# Side-chain preferences of a minibinder against an Alkalispirochaeta protein

The target was a pre-peptidase C-terminal domain-containing protein from Alkalispirochaeta, possibly a single domain of it: MRPLFTALVVVLLGTVQAHGQDWQLAPAYGDRQLSAGFLPDPHLVRVVAGGDVDLSQVGYQGFISEAPDFDLWYKAGDEGLTITVENASGGTVLLVNDPRGHWHFRSSSGGSPPLIRFPTPPEGLYNIWVGSLRRGTYPSASLVITEFYPYPR

The starting design was a 64-residue minibinder: MTFSEEMEELSKILIEILKKEDEKALKEFYKDFKALGYTKKEFKKMFKRYKALGKNLSVEEIVQ

A model of the two together, with the target as the first chain:
């Protein structure tokens, strides 16, 4: 049985005709709690990037779904946190809403995948979208979540 | 090789070294780990996550 809160959520979605990424929607590829020190590291999520939401409407690049692709519930420790993409079959972008409500965006560029680093990651909910660079493309990709640094230092 | 593939391979090697408690191999692993561009701090982090497998080994003896 869903309580009265289910009806409230439906009302909120009824006003969402307006458009764009909606962190309140259930993530298409699920969610996971990860505590600092997690294994395996990296944590991988296979996704299909892209969608009908044009990020240019908020000053970014690329195309995402309305719902997040993945929600991360992170319990922080003394580690940094990196979110990136691997094995994409086409150009991708990465959009994250962090636990403090700040938006982070990166696109693939010059052969480099999008990568967002949090040197002191806040604890809580990260809503993660993996988008496509070009309208109407849907690259397969691996979302990578790690407390290591993936590229040469 | 992607970062994820590299980390999976490094983890498999480290796990086997720790199960055998092979200190000499662990020192070689650390040298190779650093040669790949990872830091001493990152080695200690990785070692700590698997420490139960090699409880008689000391990370401090390895990293000097």

The site consisted mostly of loops. The start of binder helix 1 lay against target Pro42, Leu44, Glu86 and Val144, while helix 3 faced the target's acidic Asp41, Glu79 and Glu147 and its tail, ending at Arg153. Both helices touched target Phe148.

All structures and binding effects described here were computed, and none was measured. Each mutant was made from, and compared with, the current lead, initially the starting design. Residues belong to the binder unless assigned to the target.

## The surface around target Phe148

In a word, the predicted effect of F3H, Y38L and M46K together was worse, and by a wide margin. Phe3 and Met46 had both rested on target Phe148, and Tyr38 on target Arg153. The mutant could not be placed reliably. Polar or charged groups may suit the aromatic surface poorly, but no single mutation could be blamed.

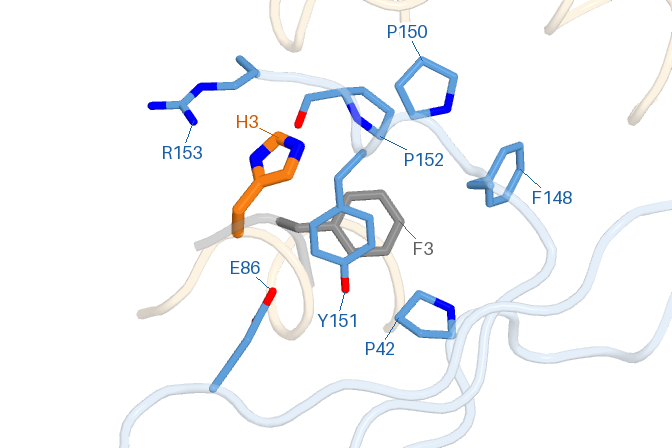
F3H near target Pro42, Phe148 and Pro150, with the old side chain gray, the new one orange and target residues blue. Each close-up shows one of several predicted models, with close polar atoms joined by dashes; a bond that most other predictions lack is treated as absent in the text.

The binder was next altered by T2K, M7L and M46F, and its predicted grip loosened greatly. Lys2 touched target Asn87 instead of Glu86. Leu7 still met target Pro42 and Phe148, and Phe46 still met the latter. These contacts did little to explain the loss, although branched or rigid side chains may fit less easily than flexible methionine.

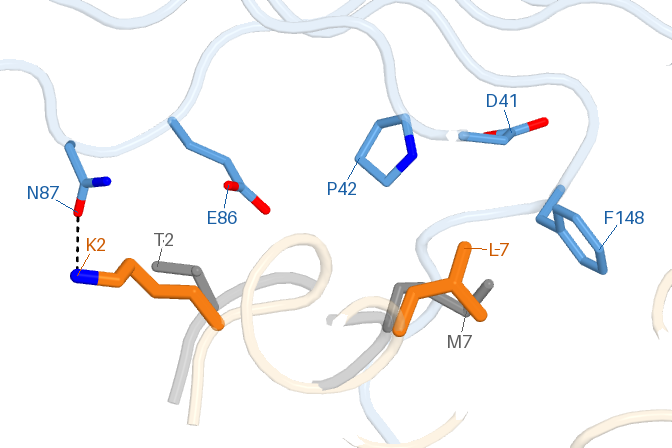
M7L and T2K with target Pro42, Glu86, Asn87 and Phe148.

Of the current lead and the E42N/E61D mutant, the better predicted binder was the lead, by far. Asn42 stayed against target Phe148 but lacked the glutamate's salt bridge to target Arg153 and hydrogen bond to the target Tyr149 backbone. Lys45 also lost target Glu79, and a new bridge from Lys41 to target Asp78 apparently did not compensate. Position 61 made no lasting contact in either form.

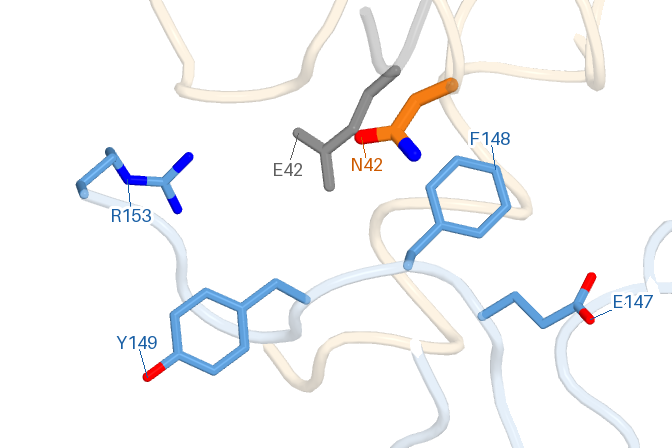
E42N beside target Phe148, Tyr149 and Arg153.

With G37Q, E42V and K45Y, predicted binding fell steeply, and no dependable complex emerged. Gly37 had hydrogen-bonded through its backbone to target Arg153, while Glu42 and Lys45 had formed salt bridges with target Arg153 and Glu79. Valine cannot hydrogen-bond through its side chain, and tyrosine may have been too bulky, but their effects were not separated.

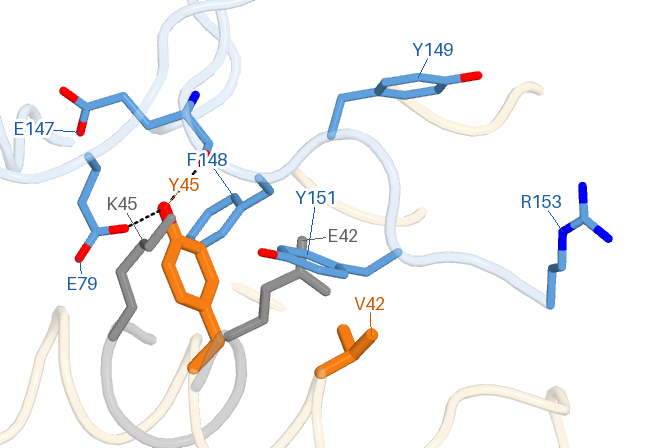
K45Y and E42V among target Glu79, Phe148, Tyr149 and Arg153.

Carrying T2H and F3Y, the binder formed a much weaker predicted interaction than the current lead. Thr2 had touched target Glu86, and Phe3 a largely nonpolar patch including target Pro42, Val144, Phe148 and Pro150. The mutant's position was uncertain. Burying a tyrosine hydroxyl there could be costly, though His2 may also have contributed.

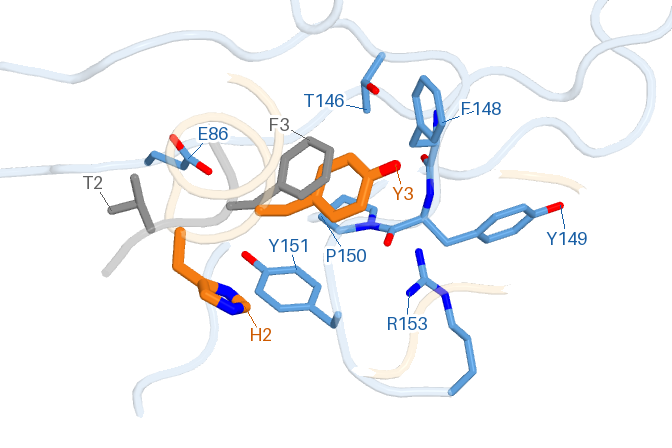
F3Y and T2H, overlaid on the earlier pose, with target Glu86, Phe148 and Pro150.

## Helix 3 and the target's tail

The predicted verdict on E42N with K45L was an improvement. Asn42 now lay against target Phe148 and Tyr149 and hydrogen-bonded to the backbone of target Tyr149 and Arg153. Leu45 gave up the lysine's polar bonds but stayed against target Glu79 and Phe148, while Lys48 took over the salt bridge to that glutamate.

Because E42N had fared badly alongside E61D, its value probably depended on context, with leucine perhaps offering the target's aromatic ring a better neighbor. Both mutations were carried forward.

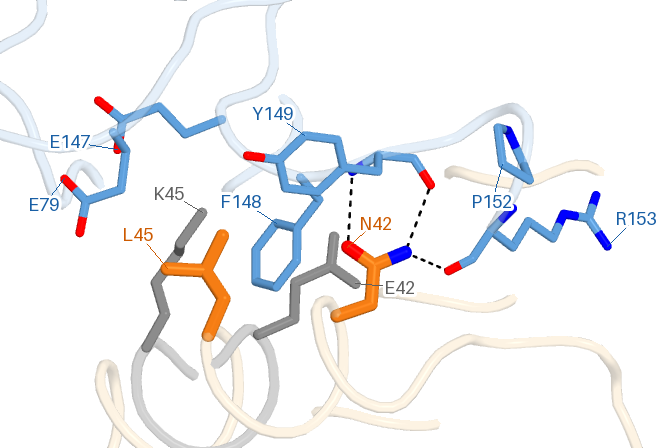
E42N and K45L with target Glu79, Phe148, Tyr149 and Arg153.

T2S and the reversion L45K then altered this lead, and its modelled grip slackened sharply. Ser2 only grazed target Glu86 and Asn87. Lys45 turned from target Glu79 and Phe148 to form salt bridges with target Asp41 and Glu147, and Asn42 lost its bond to target Tyr149. This suggested that leucine helped seat Asn42, although T2S clouded the comparison.

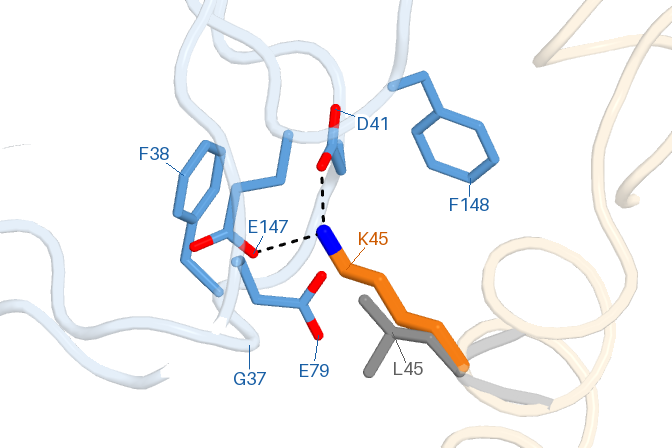
L45K, with the old binder overlaid on the new pose, near target Asp41, Glu79, Glu147 and Phe148.

Between the current lead and the M1K/M46R mutant, the prediction strongly favored the lead. Met1 had merely brushed target Arg153, whereas Met46 had rested on target Phe148. As with the earlier lysine at position 46, no trustworthy arrangement was found, consistent with a charge being unwelcome there.

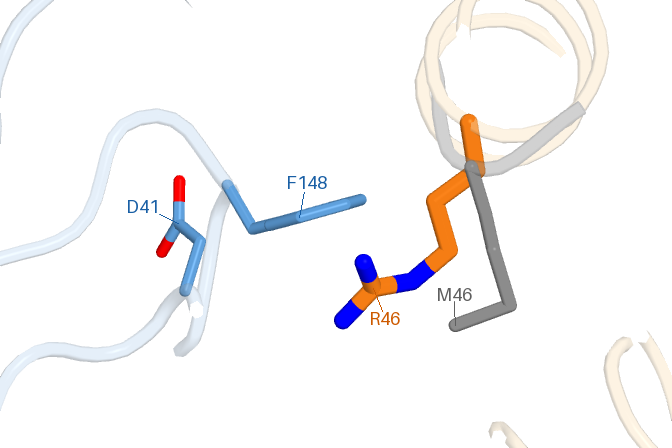
M46R, overlaid on the earlier pose, beside target Asp41 and Phe148.

For T39N with M46V, computed binding was down on the current lead. Asn39 preserved the threonine's hydrogen bonds to the target Arg153 backbone, and Val46 still touched target Phe148, but Arg49 lost contact with that ring. The shorter valine may have supported this cluster less well, though the contacts left the cause unclear.

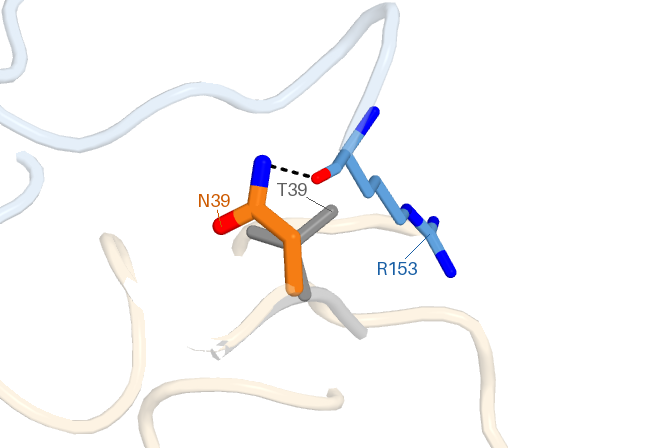
T39N beside target Arg153.

## The acidic patch at target Asp41 and Glu147

Bearing R49K and Y50N, the binder was predicted to interact more strongly than the current lead. Lys49 reproduced the arginine's contacts: salt bridges to target Asp41 and Glu147, a hydrogen bond to the target Phe38 backbone, and contact with target Gly37, Leu39 and Phe148. Asn50 scarcely reached target Leu39, which the tyrosine had leaned against, and Leu45 gained target Glu147.

The contacts did not clearly account for the gain, but they suggested that the aromatic ring at position 50 was dispensable. This mutant became the current lead.

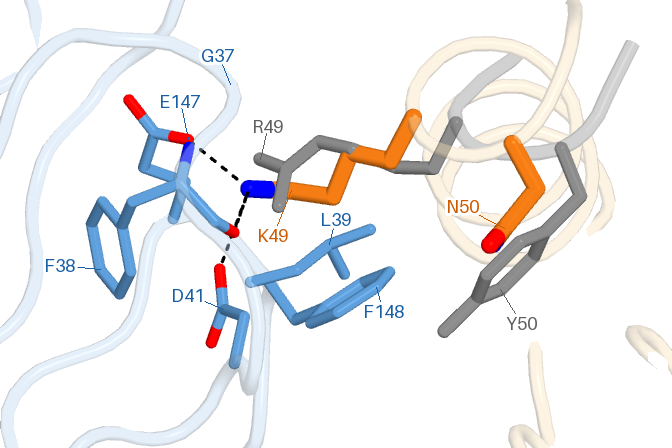
R49K and Y50N with target Phe38, Leu39, Asp41 and Glu147.

Summed up briefly, S4W, K41V and K49V were predicted to be far worse, and the complex could not be modelled with confidence. Ser4 had hydrogen-bonded to target Glu86, and Lys41 had touched target Tyr149. Tryptophan may have crowded helix 1, while valine at position 49 could not supply the lysine's salt bridges.

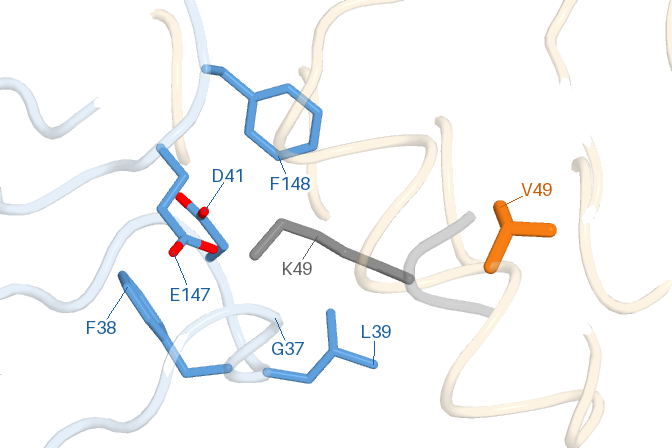
K49V, overlaid on the earlier pose, facing target Phe38, Asp41 and Glu147.

When N42E and K49N were introduced, the expected grip weakened greatly. Asn49 touched only target Gly37, leaving the acidic pair without its lysine partner. Glu42 kept the bond to the target Tyr149 backbone but not that to target Arg153, and Thr39 lost its bonds to the same arginine. Both ends of helix 3 thus seemed less well anchored.

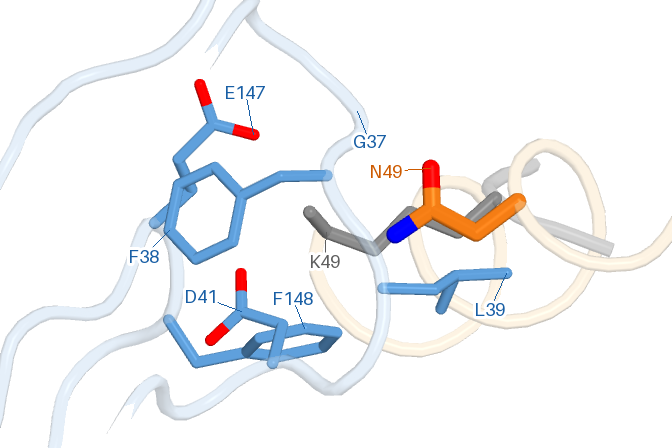
K49N with target Gly37, Asp41 and Glu147.

## Helix 1 and its neighbors

Of the current lead and the T2E/S4F mutant, the lead was by far the stronger predicted binder. Thr2 had hydrogen-bonded to target Glu86, whereas Glu2 brought a like charge close to it. Phe4 spread over target Pro42, Val144, Thr146 and Pro150, much of the patch Phe3 had occupied, and Phe3 left target Phe148. Repulsion and displacement probably outweighed the new contacts.

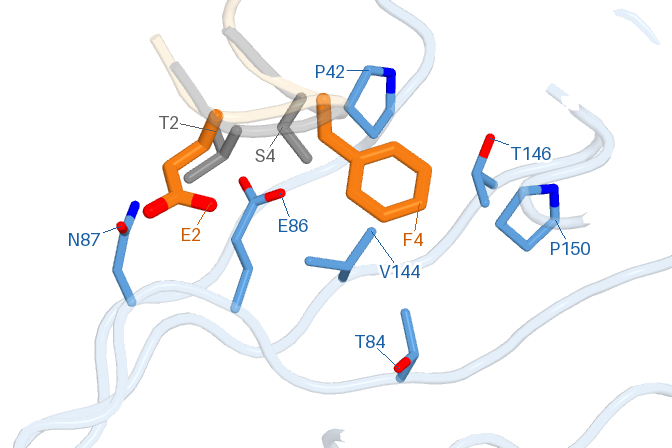
S4F and T2E among target Pro42, Glu86, Val144 and Pro150.

F3L with L45I sent predicted binding well below that of the current lead. Leu3 abandoned the phenylalanine's patch for target Tyr151 and Arg153, and Thr2 lost target Glu86. Ile45 retained target Phe148 but not Glu79 or Glu147. Both replacements were hydrophobic, so shape appeared to matter at one or both positions.

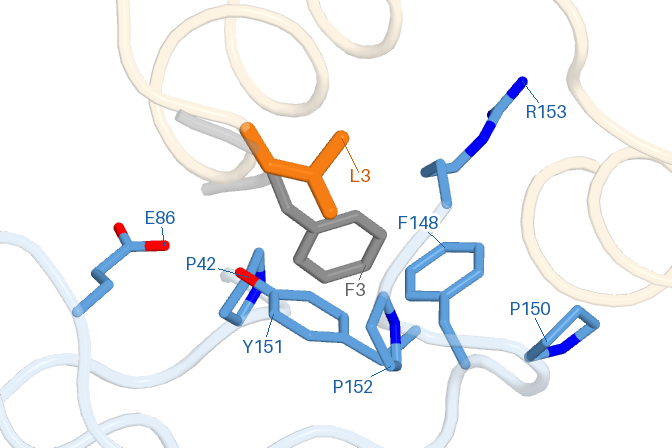
F3L near target Phe148, Pro150, Tyr151 and Arg153.

With S11W, L45A and K49I, the modelled interaction was much weaker than the current lead's, and the binder shifted on the target. Unlike the serine, Trp11 reached target Leu39 and the Asp41 backbone. However, Ala45 and Ile49 both lost target Glu147 and Phe148, leaving only contact with target Leu39, faint for the alanine. The added tryptophan apparently could not replace the anchoring by helix 3.

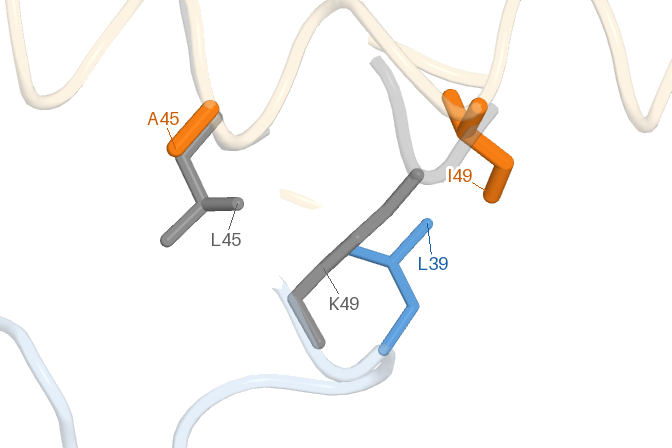
K49I and L45A, with the old binder overlaid on the new pose, beside target Leu39.

In a word, the prediction for S4A, E8Q and I15V was better. Ala4 gave up the serine's side-chain hydrogen bond to target Glu86 but kept the backbone one, and nestled against target Pro42 and Val144 as well as Leu44. Gln8 hydrogen-bonded to the target Pro42 backbone, where the glutamate had made no stable contact. Phe3 moved from target Pro42 and Thr146 toward Arg153, and position 15 remained outside the interface.

A methyl group plausibly suited this nonpolar spot, and an amide can donate a hydrogen bond where a carboxylate cannot. Neither effect was isolated, and all three mutations were retained.

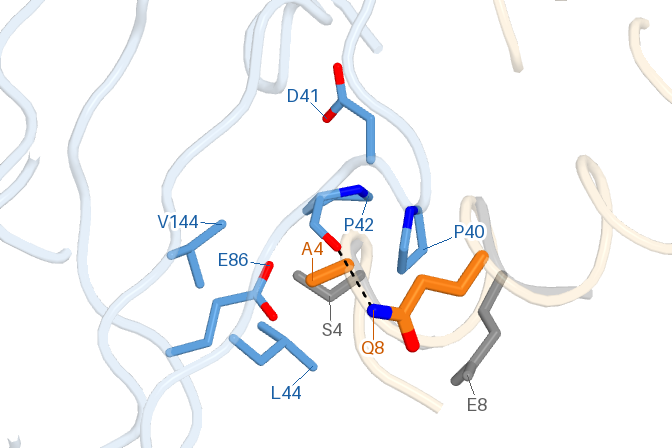
S4A and E8Q with target Pro42, Leu44, Glu86 and Val144.

The binder was then changed by E6Q and M7I, and its predicted hold loosened. Gln6 lost the glutamate's marginal contact with target Arg153. Ile7 still met target Pro42 and Phe148, but Ala4 lost target Leu44, Phe3 lost target Arg153, and the Gln8 hydrogen bond disappeared. The branched isoleucine may have nudged helix 1 out of position.

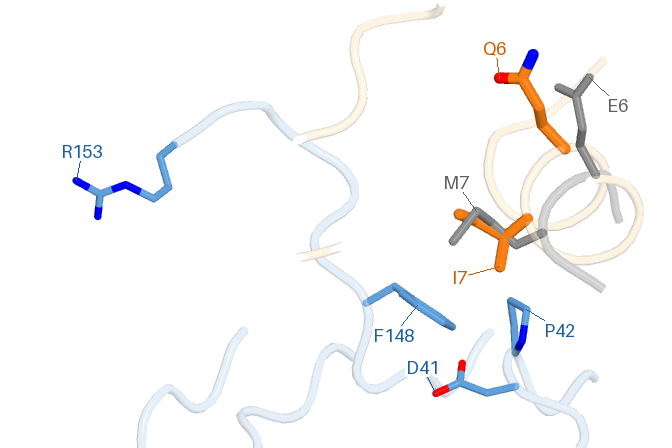
M7I and E6Q with target Pro42, Phe148 and Arg153.

Between the current lead and the E6Y/K49M mutant, the lead was expected to bind much better. The mutant had no well-defined placement. Glu6 had been peripheral, whereas Lys49 had bridged target Asp41 and Glu147. Methionine has similar length but no charge, making the lost salt bridges the likelier cause.

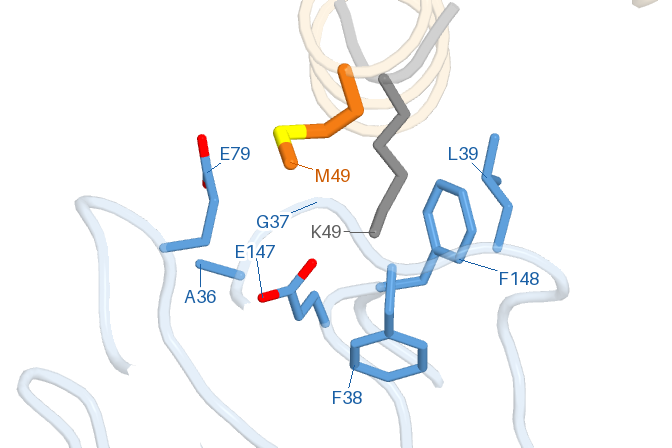
K49M, overlaid on the earlier pose, near target Phe38, Leu39 and Glu147.

## What the target wants from a binder

The best design carried S4A, E8Q, I15V, E42N, K45L, R49K and Y50N. It was predicted to bind far better than the start, with a confidently modelled interface: MTFAEEMQELSKILVEILKKEDEKALKEFYKDFKALGYTKKNFKLMFKKNKALGKNLSVEEIVQ

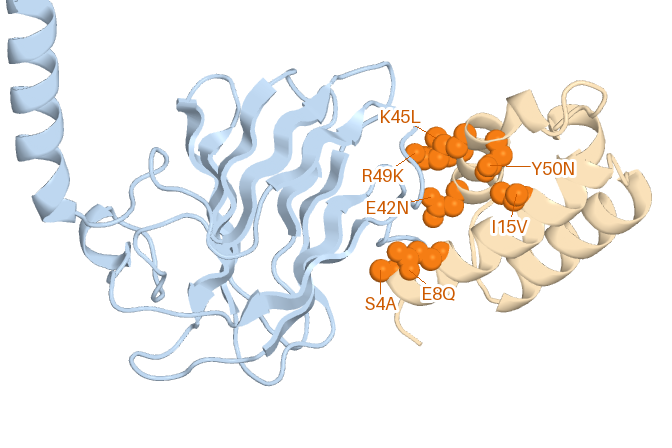
The final complex, with the target pale blue, the binder pale orange and side chains that differ from the start as orange spheres.

The predictions favored surrounding target Phe148 with nonpolar side chains of particular shapes: Phe3, Met7, Leu45 and Met46. They also favored a long, positively charged residue at position 49, facing target Asp41 and Glu147, with Lys48 pairing with target Glu79. Along the target's tail, Thr39 and Asn42 bonded to the backbone, the asparagine being favored in company with Leu45. On helix 1, the preferred combination was Thr2 beside target Glu86, a small residue at position 4, and Gln8 as a donor to the target Pro42 backbone.

The predictions disfavored mutants with bulk at position 4, an acid at position 2, a charge at position 46 or a neutral residue at position 49. Even conservative replacements of Phe3, Met7 or Met46 appeared only in poorer designs. Since mutations always came in groups, these preferences remained inferences about individual positions.